Side-chain preferences of a minibinder for a WY-domain protein

The starting design is an 82-residue minibinder whose three helices lie against a largely helical surface of its target, a protein from a Desulfobacteraceae bacterium annotated as containing an RXLR phytopathogen effector WY domain. All structures and effects on binding described here are predictions and may be mistaken.

Target sequence: MDIELYNQIVKGSPHLWWWVRERKNLSTESVVEGVLSNGDMDDVLRLLQILGREKVREVFLKQVSRPRHNYRPQTANFFRKLFAQNV

Starting design: MKKLNKIEDEEDIMAEINEELVKEFVEMVEKMAGGKIDDEDYENAKEWARRQVRKMRAKGMTAEEIKHKLLKFLKFFFPENQ

Folding the sequences together gives this model.
């Protein structure tokens, strides 16, 4: 995981991964999923600023293509449409 | 003594402010997207915005701070003539 993600997001929002004992070991993918699923606006903005729109898009689209993911349907559809806007 | 204090005044006022912010968010989405969005996308955007506005209000943000953050969010997806 990028150290900026831990310091700027995960450390201040541990409730998004309340079941994880060593949150510094979270993957980038787990951070994206937790923030887009349940993060507040500051977490979302920090995520986009640290990783950039295209990296977040890449991770998100891969996650929702899997048979199992933790996104609410409305949230997944919202971001799917939002990430489609650039082209 | 009916309605003198309006038992729900604070909650009603906050709910009205929250819904106005949600309405403004969707209007910004439509403006930046260049037109109307379909009903499904409209409802998805409203629901996401409601969740975010509620969280930001709970953190003590003013309506102006919330509008600024909502606009900042949308700029990642609808870059104007940057």
């Amino acid at each position: 995981m990028d150290i900026e993600l831990y310091n700027q997001i995960v450390k201040g929002s541990p409730h998004l991964w309340w079941w994880v004992r060593e949150r510094k070991n979270l993957s980038t993918e787990s951070v994206v999923e937790g923030v887009l699923s349940n993060g507040d606006m500051d977490d979302v903005l920090r995520l986009l600023q640290i990783l950039g729109r295209e990296k977040v898009r890449e991770v998100f689209l891969k996650q929702v293509s899997r048979p199992r993911h933790n996104y609410r349907p409305q949230t997944a559809n919202f971001f799917r449409k939002l990430f489609a806007q650039n082209v | 003594m009916k309605k003198l204090n309006k038992i729900e005044d604070e909650e009603d006022i906050m709910a009205e402010i929250n819904e106005e912010l949600v309405k403004e968010f969707v209007e910004m989405v439509e403006k930046m997207a260049g037109g109307k969005i379909d009903d499904e996308d409209y409802e998805n955007a409203k629901e996401w915005a409601r969740r975010q506005v509620r969280k930001m209000r709970a953190k003590g943000m003013t309506a102006e701070e919330i509008k600024h953050k909502l606009l900042k969010f949308l700029k990642f997806f609808f870059p104007e003539n940057q």

Binder residues W48, F73, F76 and F77 cover a hydrophobic patch that includes target M41, L48, F78, F79 and L82. Beside it, binder Q52, K55 and K59 face the target stretch from N38 to D42. Each mutant is compared with the baseline, the best design up to that point, and mutations always refer to the binder.

The first mutant is K59N/F73L/F76Y. K59 forms salt bridges with target D40 and D42, F73 lies among target M41, V44, L48, F78, F79 and L82, and F76 touches target L48 and Q49, with a backbone hydrogen bond to R53. Predicted affinity is lower. N59 loses the salt bridges, L73 reaches only target M41 and L45, and Y76 lacks the hydrogen bond. Any of these losses could contribute.

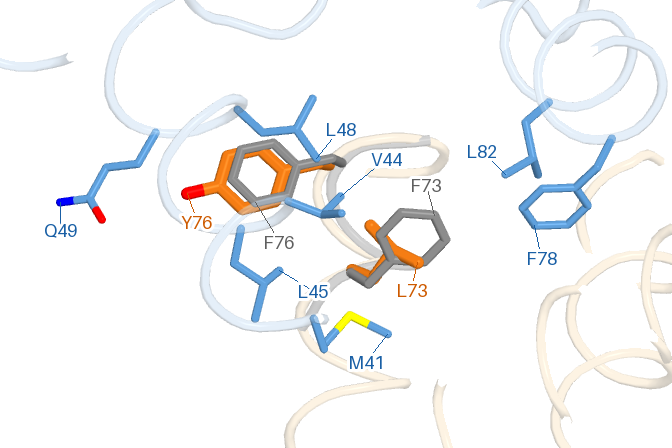
F73L and F76Y near target M41, L45, L48 and Q49, with old side chains in gray, new ones in orange and target residues in blue. These views use one predicted model apiece and draw its polar contacts as dashes; a bond that most other predictions lack is treated as absent in the text.

Q52S replaces a helix 2 glutamine that hydrogen bonds to the backbone of target G39 and M41. The mutation is predicted to be deleterious. Serine only grazes target M41 and, although polar, is probably too short to reach those backbone groups.

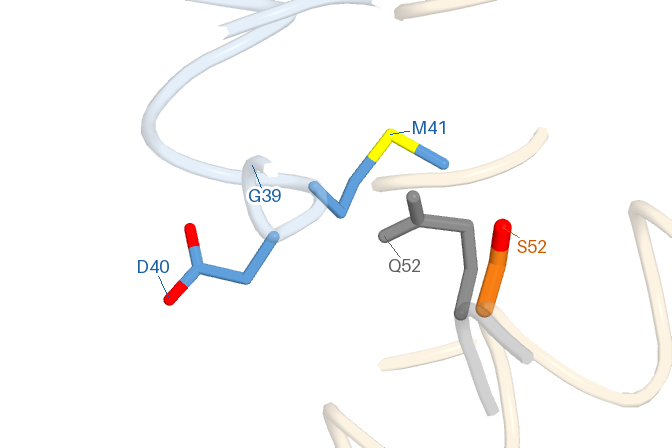
Q52S with target G39, D40 and M41.

F77Y adds a hydroxyl to a helix 3 ring that rests against target L48, L82 and F83. This is predicted to destabilize the complex. Y77 gains a backbone hydrogen bond to target R53 but loses L48, suggesting that a longer ring with a polar tip fits this hydrophobic site poorly.

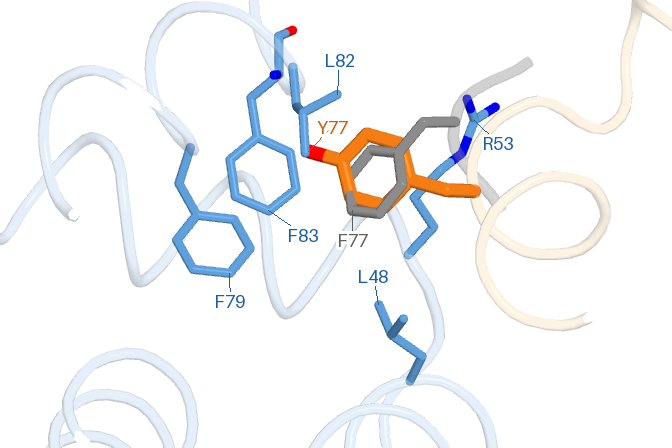
F77Y with target L48, R53, L82 and F83.

K72L alters a helix 3 lysine that touches target L45. The predicted effect is neutral. Leucine makes the same contact, which the aliphatic part of lysine apparently supplies equally well.

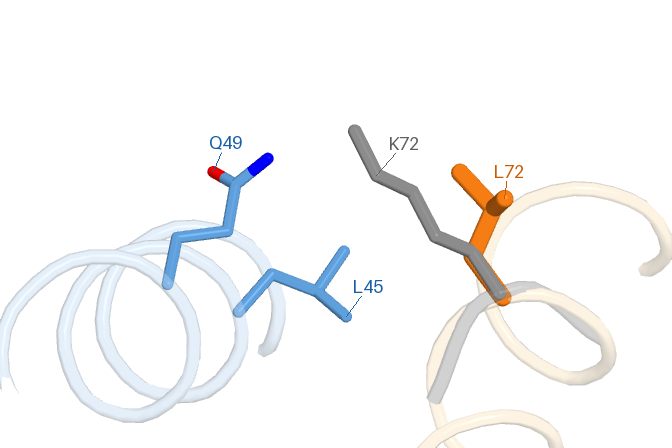
K72L with target L45 and Q49.

In A45M, a helix 2 alanine against target F78 becomes methionine. Predicted affinity is essentially unchanged. The longer side chain meets the same ring and finds no new partner, so there seems to be room here but little to gain.

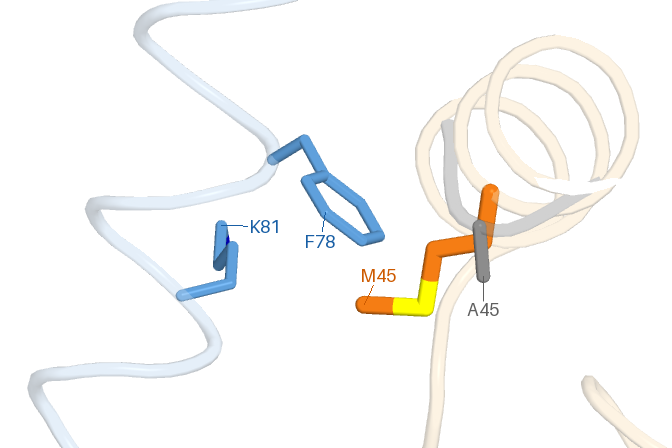
A45M with target F78 and K81.

F73Q puts an amide in place of the ring seated among target M41, V44, L48, F78, F79 and L82. It is predicted to be strongly deleterious, and the binder can no longer be placed reliably on the target. The likely cause is that glutamine neither fills this hydrophobic site nor finds partners for its polar end.

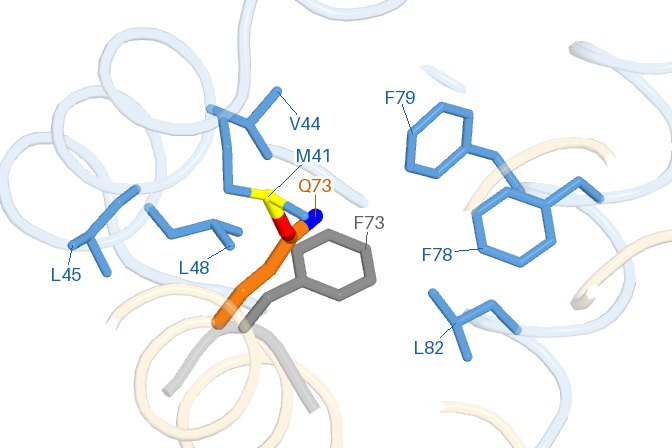
F73Q with target M41, V44, L48, F78, F79 and L82.

F77M exchanges the ring against target L48, L82 and F83 for a flexible thioether chain. The mutation is predicted to be beneficial and enters the baseline. M77 keeps all those partners and adds a backbone hydrogen bond to target R53. Tyrosine also made that bond, so the advantage more plausibly lies in methionine adapting to the site while remaining nonpolar and retaining L48.

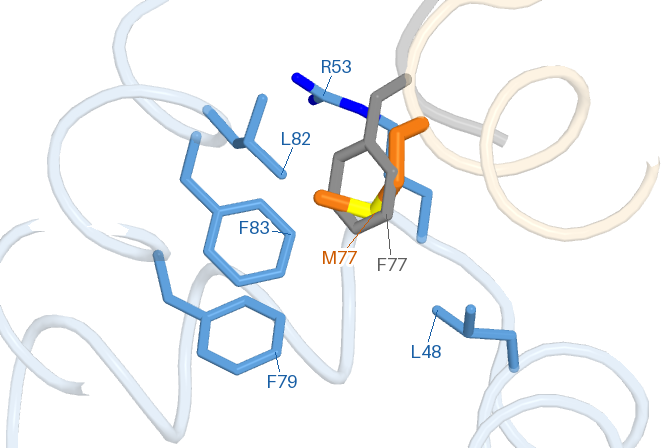
F77M with target L48, R53, L82 and F83.

Q52A removes the amide that bonds to the backbone of target G39 and M41. Predicted affinity falls. Like serine, alanine scarcely reaches target M41, and binder N44 again loses contact with target F78. Both results suggest that the length and hydrogen bonding of glutamine help seat helix 2.

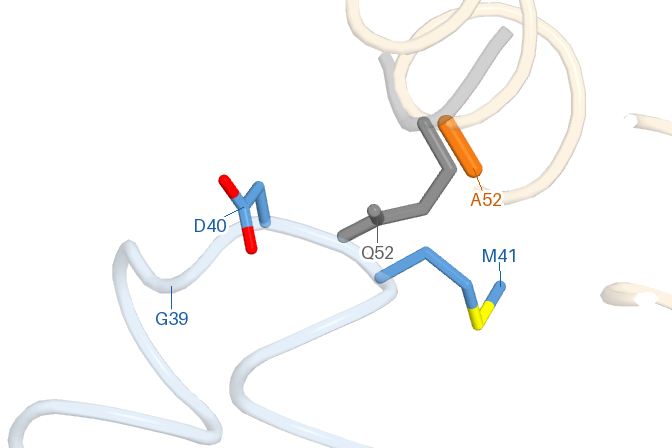
Q52A with target G39, D40 and M41.

R51F/K55H/F73L changes an arginine close to the like charge of target R72, a lysine bonded to the backbone of target N38 and G39, and the ring in the hydrophobic patch. The combination is predicted to destabilize the complex. F51 removes the charge apposition but makes little contact, H55 loses the hydrogen bonds, and L73 retains only target M41. The shrunken contact at position 73 is a plausible cause, though it is not isolated.

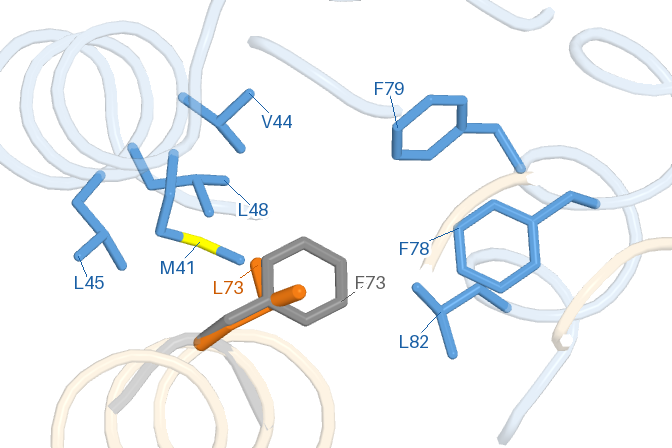
F73L with target M41, V44, L48, F78, F79 and L82.

K55M changes only the lysine that bonds to the backbone of target N38 and G39 and lies against D40. It is predicted to be neutral. Methionine stays against target D40 without the hydrogen bonds, which implies that they contribute little on balance.

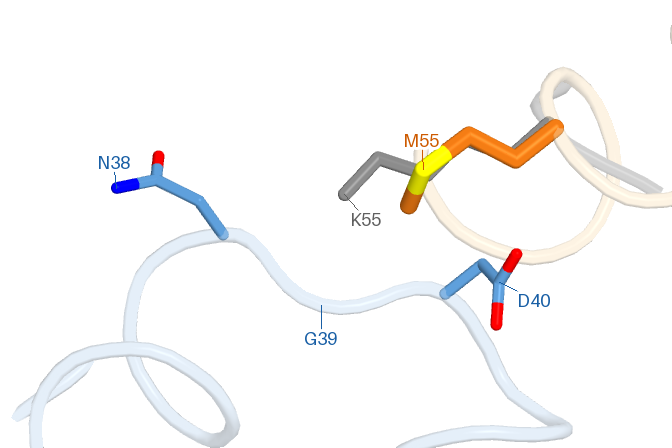
K55M with target N38, G39 and D40.

K55N/K69M/F73M alters that same lysine, the ring at position 73, and K69, which pairs with target D42 and touches L45. Predicted affinity is much lower. N55 hardly reaches target D40, M69 keeps contact but cannot form a salt bridge, and M73 meets target M41, V44 and L45 while losing L48, F78, F79 and L82. Methionine may cover this broad site less well than a ring, although the lost charge could also matter.

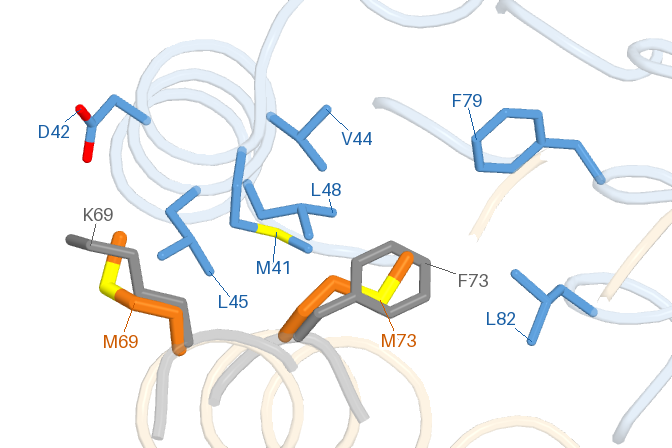
F73M and K69M with target M41, D42, V44, L45, L48, F79 and L82.

K69E/F73W/Q82K reverses the charge paired with target D42, enlarges the ring in the hydrophobic patch, and changes a terminal residue with no persistent target contact. A large destabilization of the complex is predicted. W73 keeps most of the phenylalanine contacts and bonds to the backbone of target M41, while K82 stays unengaged. E69 now sits near the like charge of target D42, and binder K59 loses its bridge to that aspartate. Repulsion is a reasonable explanation, but the bulk of tryptophan cannot be excluded.

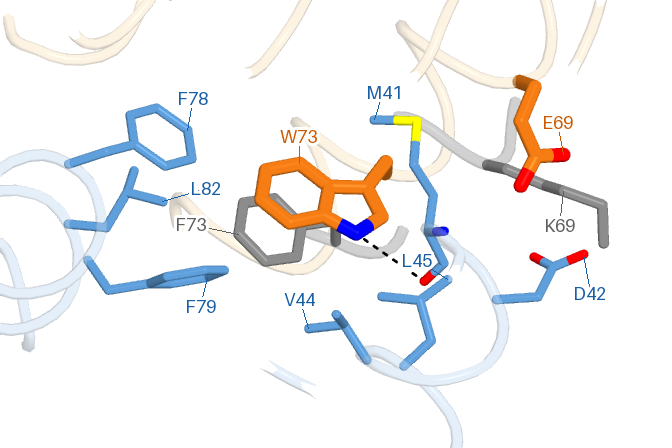
F73W and K69E with target M41, D42, V44, F78, F79 and L82.

F25A/K69L/Q82L truncates a helix 1 ring touching target F78, replaces the lysine paired with target D42, and changes the unengaged terminus. This mutant is predicted to be strongly deleterious. Neither A25 nor binder L82 makes lasting contact, and L69 touches target M41 and L45 without a salt bridge. Binder N44 and F73 also lose target F78, so F25 may support the surrounding interface, though its effect cannot be separated from that of K69L.

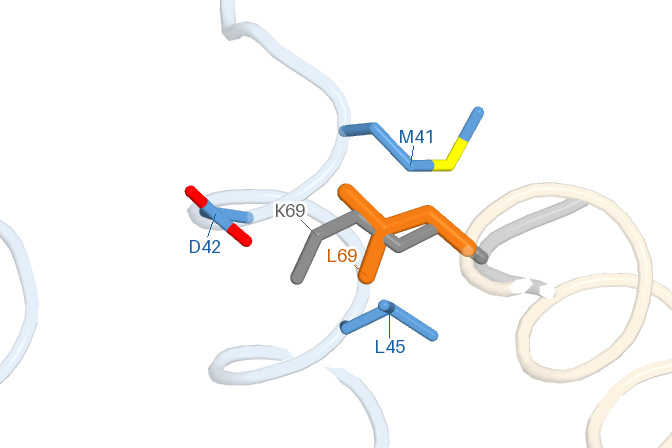
K69L with target M41, D42 and L45.

D41S/K59M/M77F replaces the aspartate paired with target K81, the lysine paired with target D40 and D42, and the methionine against target L48, L82 and F83. The predicted affinity drops. S41 and M59 make only marginal contacts, and F77 lacks the backbone bond to target R53. Since phenylalanine was already less favorable than methionine here, the cost of the lost salt bridges is uncertain.

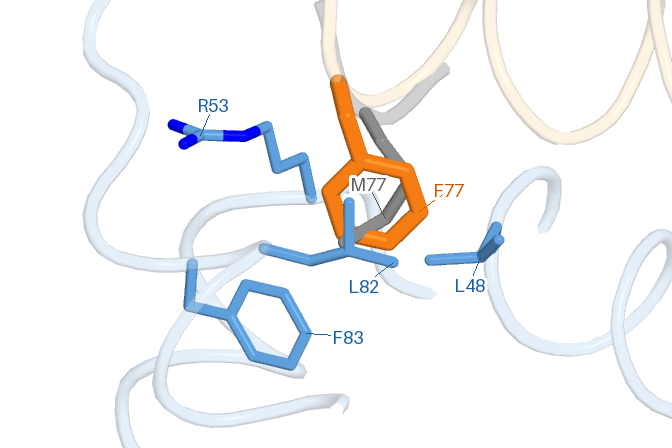
M77F with target L48, R53, L82 and F83.

Q52M/M77G/F78I changes the glutamine bonded to target G39 and M41, the methionine against target L48, L82 and F83, and a loop ring touching target L82 and Q85. Together they are predicted to destabilize the complex severely. M52 keeps contact without hydrogen bonds, G77 retains only its backbone bond to target R53, and I78 makes glancing contacts. That backbone bond appears unable to make up for the combined losses.

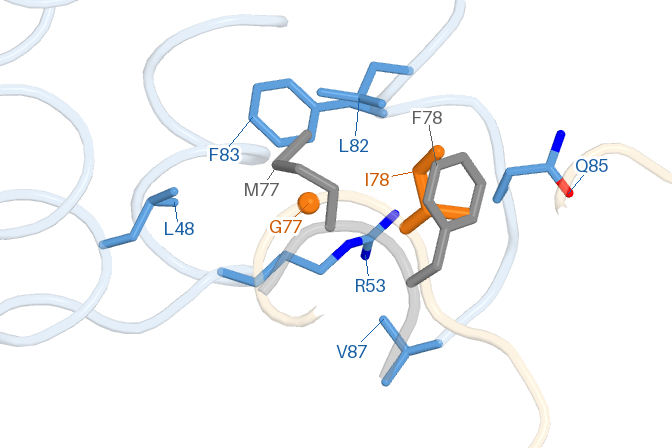
M77G and F78I with target L48, R53, L82, F83 and Q85.

F25Y/Q52K/K59Y modifies the ring on target F78, the glutamine bonded to target G39 and M41, and the lysine bridging target D40 and D42. Predicted affinity is far lower. Y25 and Y59 only brush the target, and K52 keeps the bond to G39 but not to M41. Binder K55 gains a salt bridge with target D40, which seems insufficient to offset these losses.

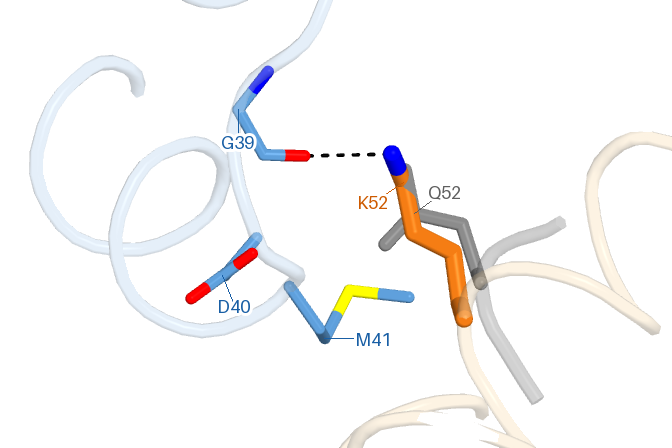
Q52K with target G39, D40 and M41.

F73D/M77I/P79V replaces two residues on the hydrophobic patch, both touching target L48 and L82, and a loop proline touching target V87. The prediction is strongly deleterious, with no reliable bound arrangement. Burying an aspartate is costly, and the result with F73Q suggests that position 73 alone could account for this.

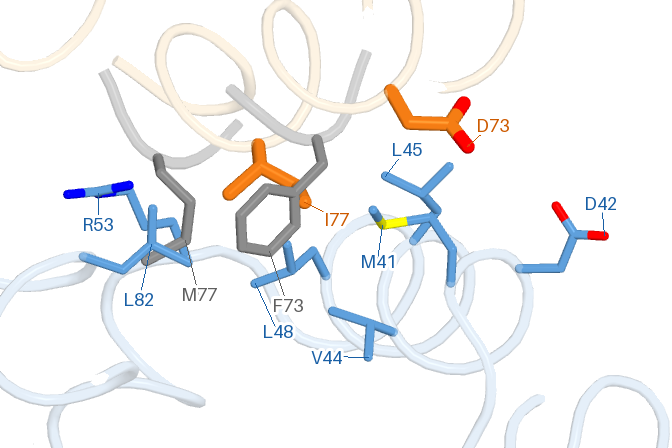
F73D and M77I with target M41, V44, L48 and L82.

E47D shortens a helix 2 glutamate that only skims target Q74. The mutation is predicted to be neutral and is not kept. D47 forms a salt bridge with target R72, but such pairs often gain little once the cost of displacing water is paid.

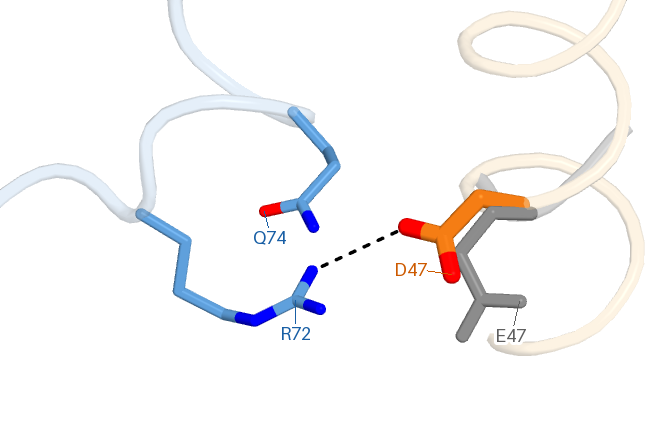
E47D with target R72 and Q74.

A33M/E47D/F76L combines that shortening with changes to a helix 1 alanine grazing target Q85 and the ring against target L45, L48 and Q49. It is predicted to stabilize the complex and becomes the baseline. M33 reaches target K81, L82 and Q85, D47 again pairs with target R72, and L76 keeps the partners of the ring. Because E47D alone was neutral, the added reach of M33 or a better fit of L76 probably contributes, but neither is tested alone.

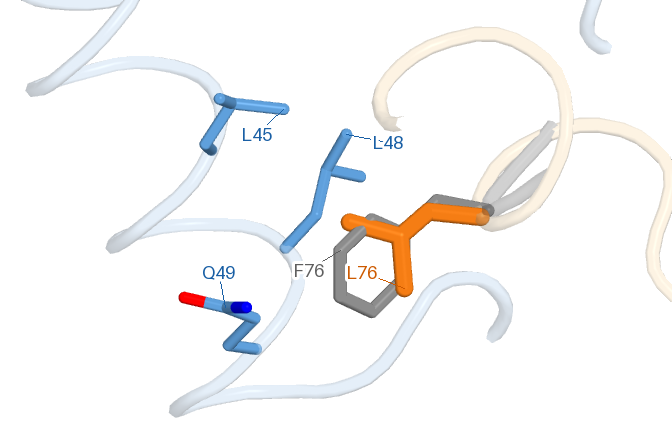
F76L with target L45, L48 and Q49.

The best design therefore carries A33M/E47D/F76L/F77M. Its interface is modelled with confidence, and its predicted affinity is much higher than that of the starting design.

Final design: MKKLNKIEDEEDIMAEINEELVKEFVEMVEKMMGGKIDDEDYENAKDWARRQVRKMRAKGMTAEEIKHKLLKFLKLMFPENQ

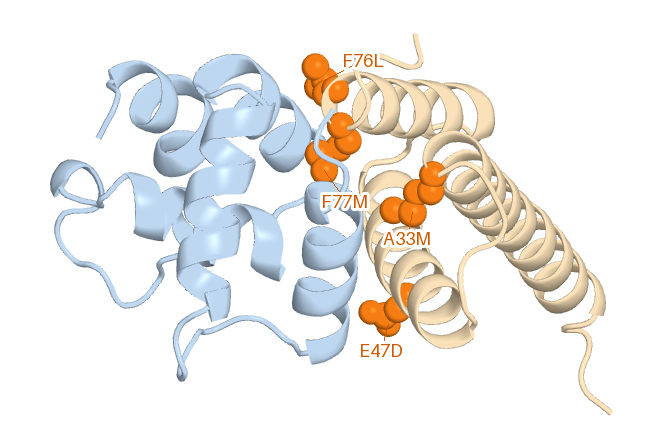
The final complex, with the target in pale blue, the binder in pale orange and side chains that differ from the start as orange spheres.

The predictions favor a binder that covers the target's hydrophobic patch with well-fitted nonpolar side chains. Binder position 73 is best served by phenylalanine, spanning target M41, V44, L48, F78, F79 and L82. Position 77 prefers methionine to phenylalanine or tyrosine against target L48, L82 and F83. Methionine at 33 and leucine at 76 are favored as part of a combination.

At the polar margin, the predictions favor glutamine at binder position 52 for the backbone of target G39 and M41. They also support keeping binder K59 and K69 opposite target D40 and D42, and F25 against target F78, though this evidence comes only from combined mutations. Binder positions 45, 47, 55 and 72 tolerate the single changes tried. The changes to avoid are polar residues at 73, a hydroxyl-bearing ring at 77, short side chains at 52 and, probably, a negative charge facing target D42.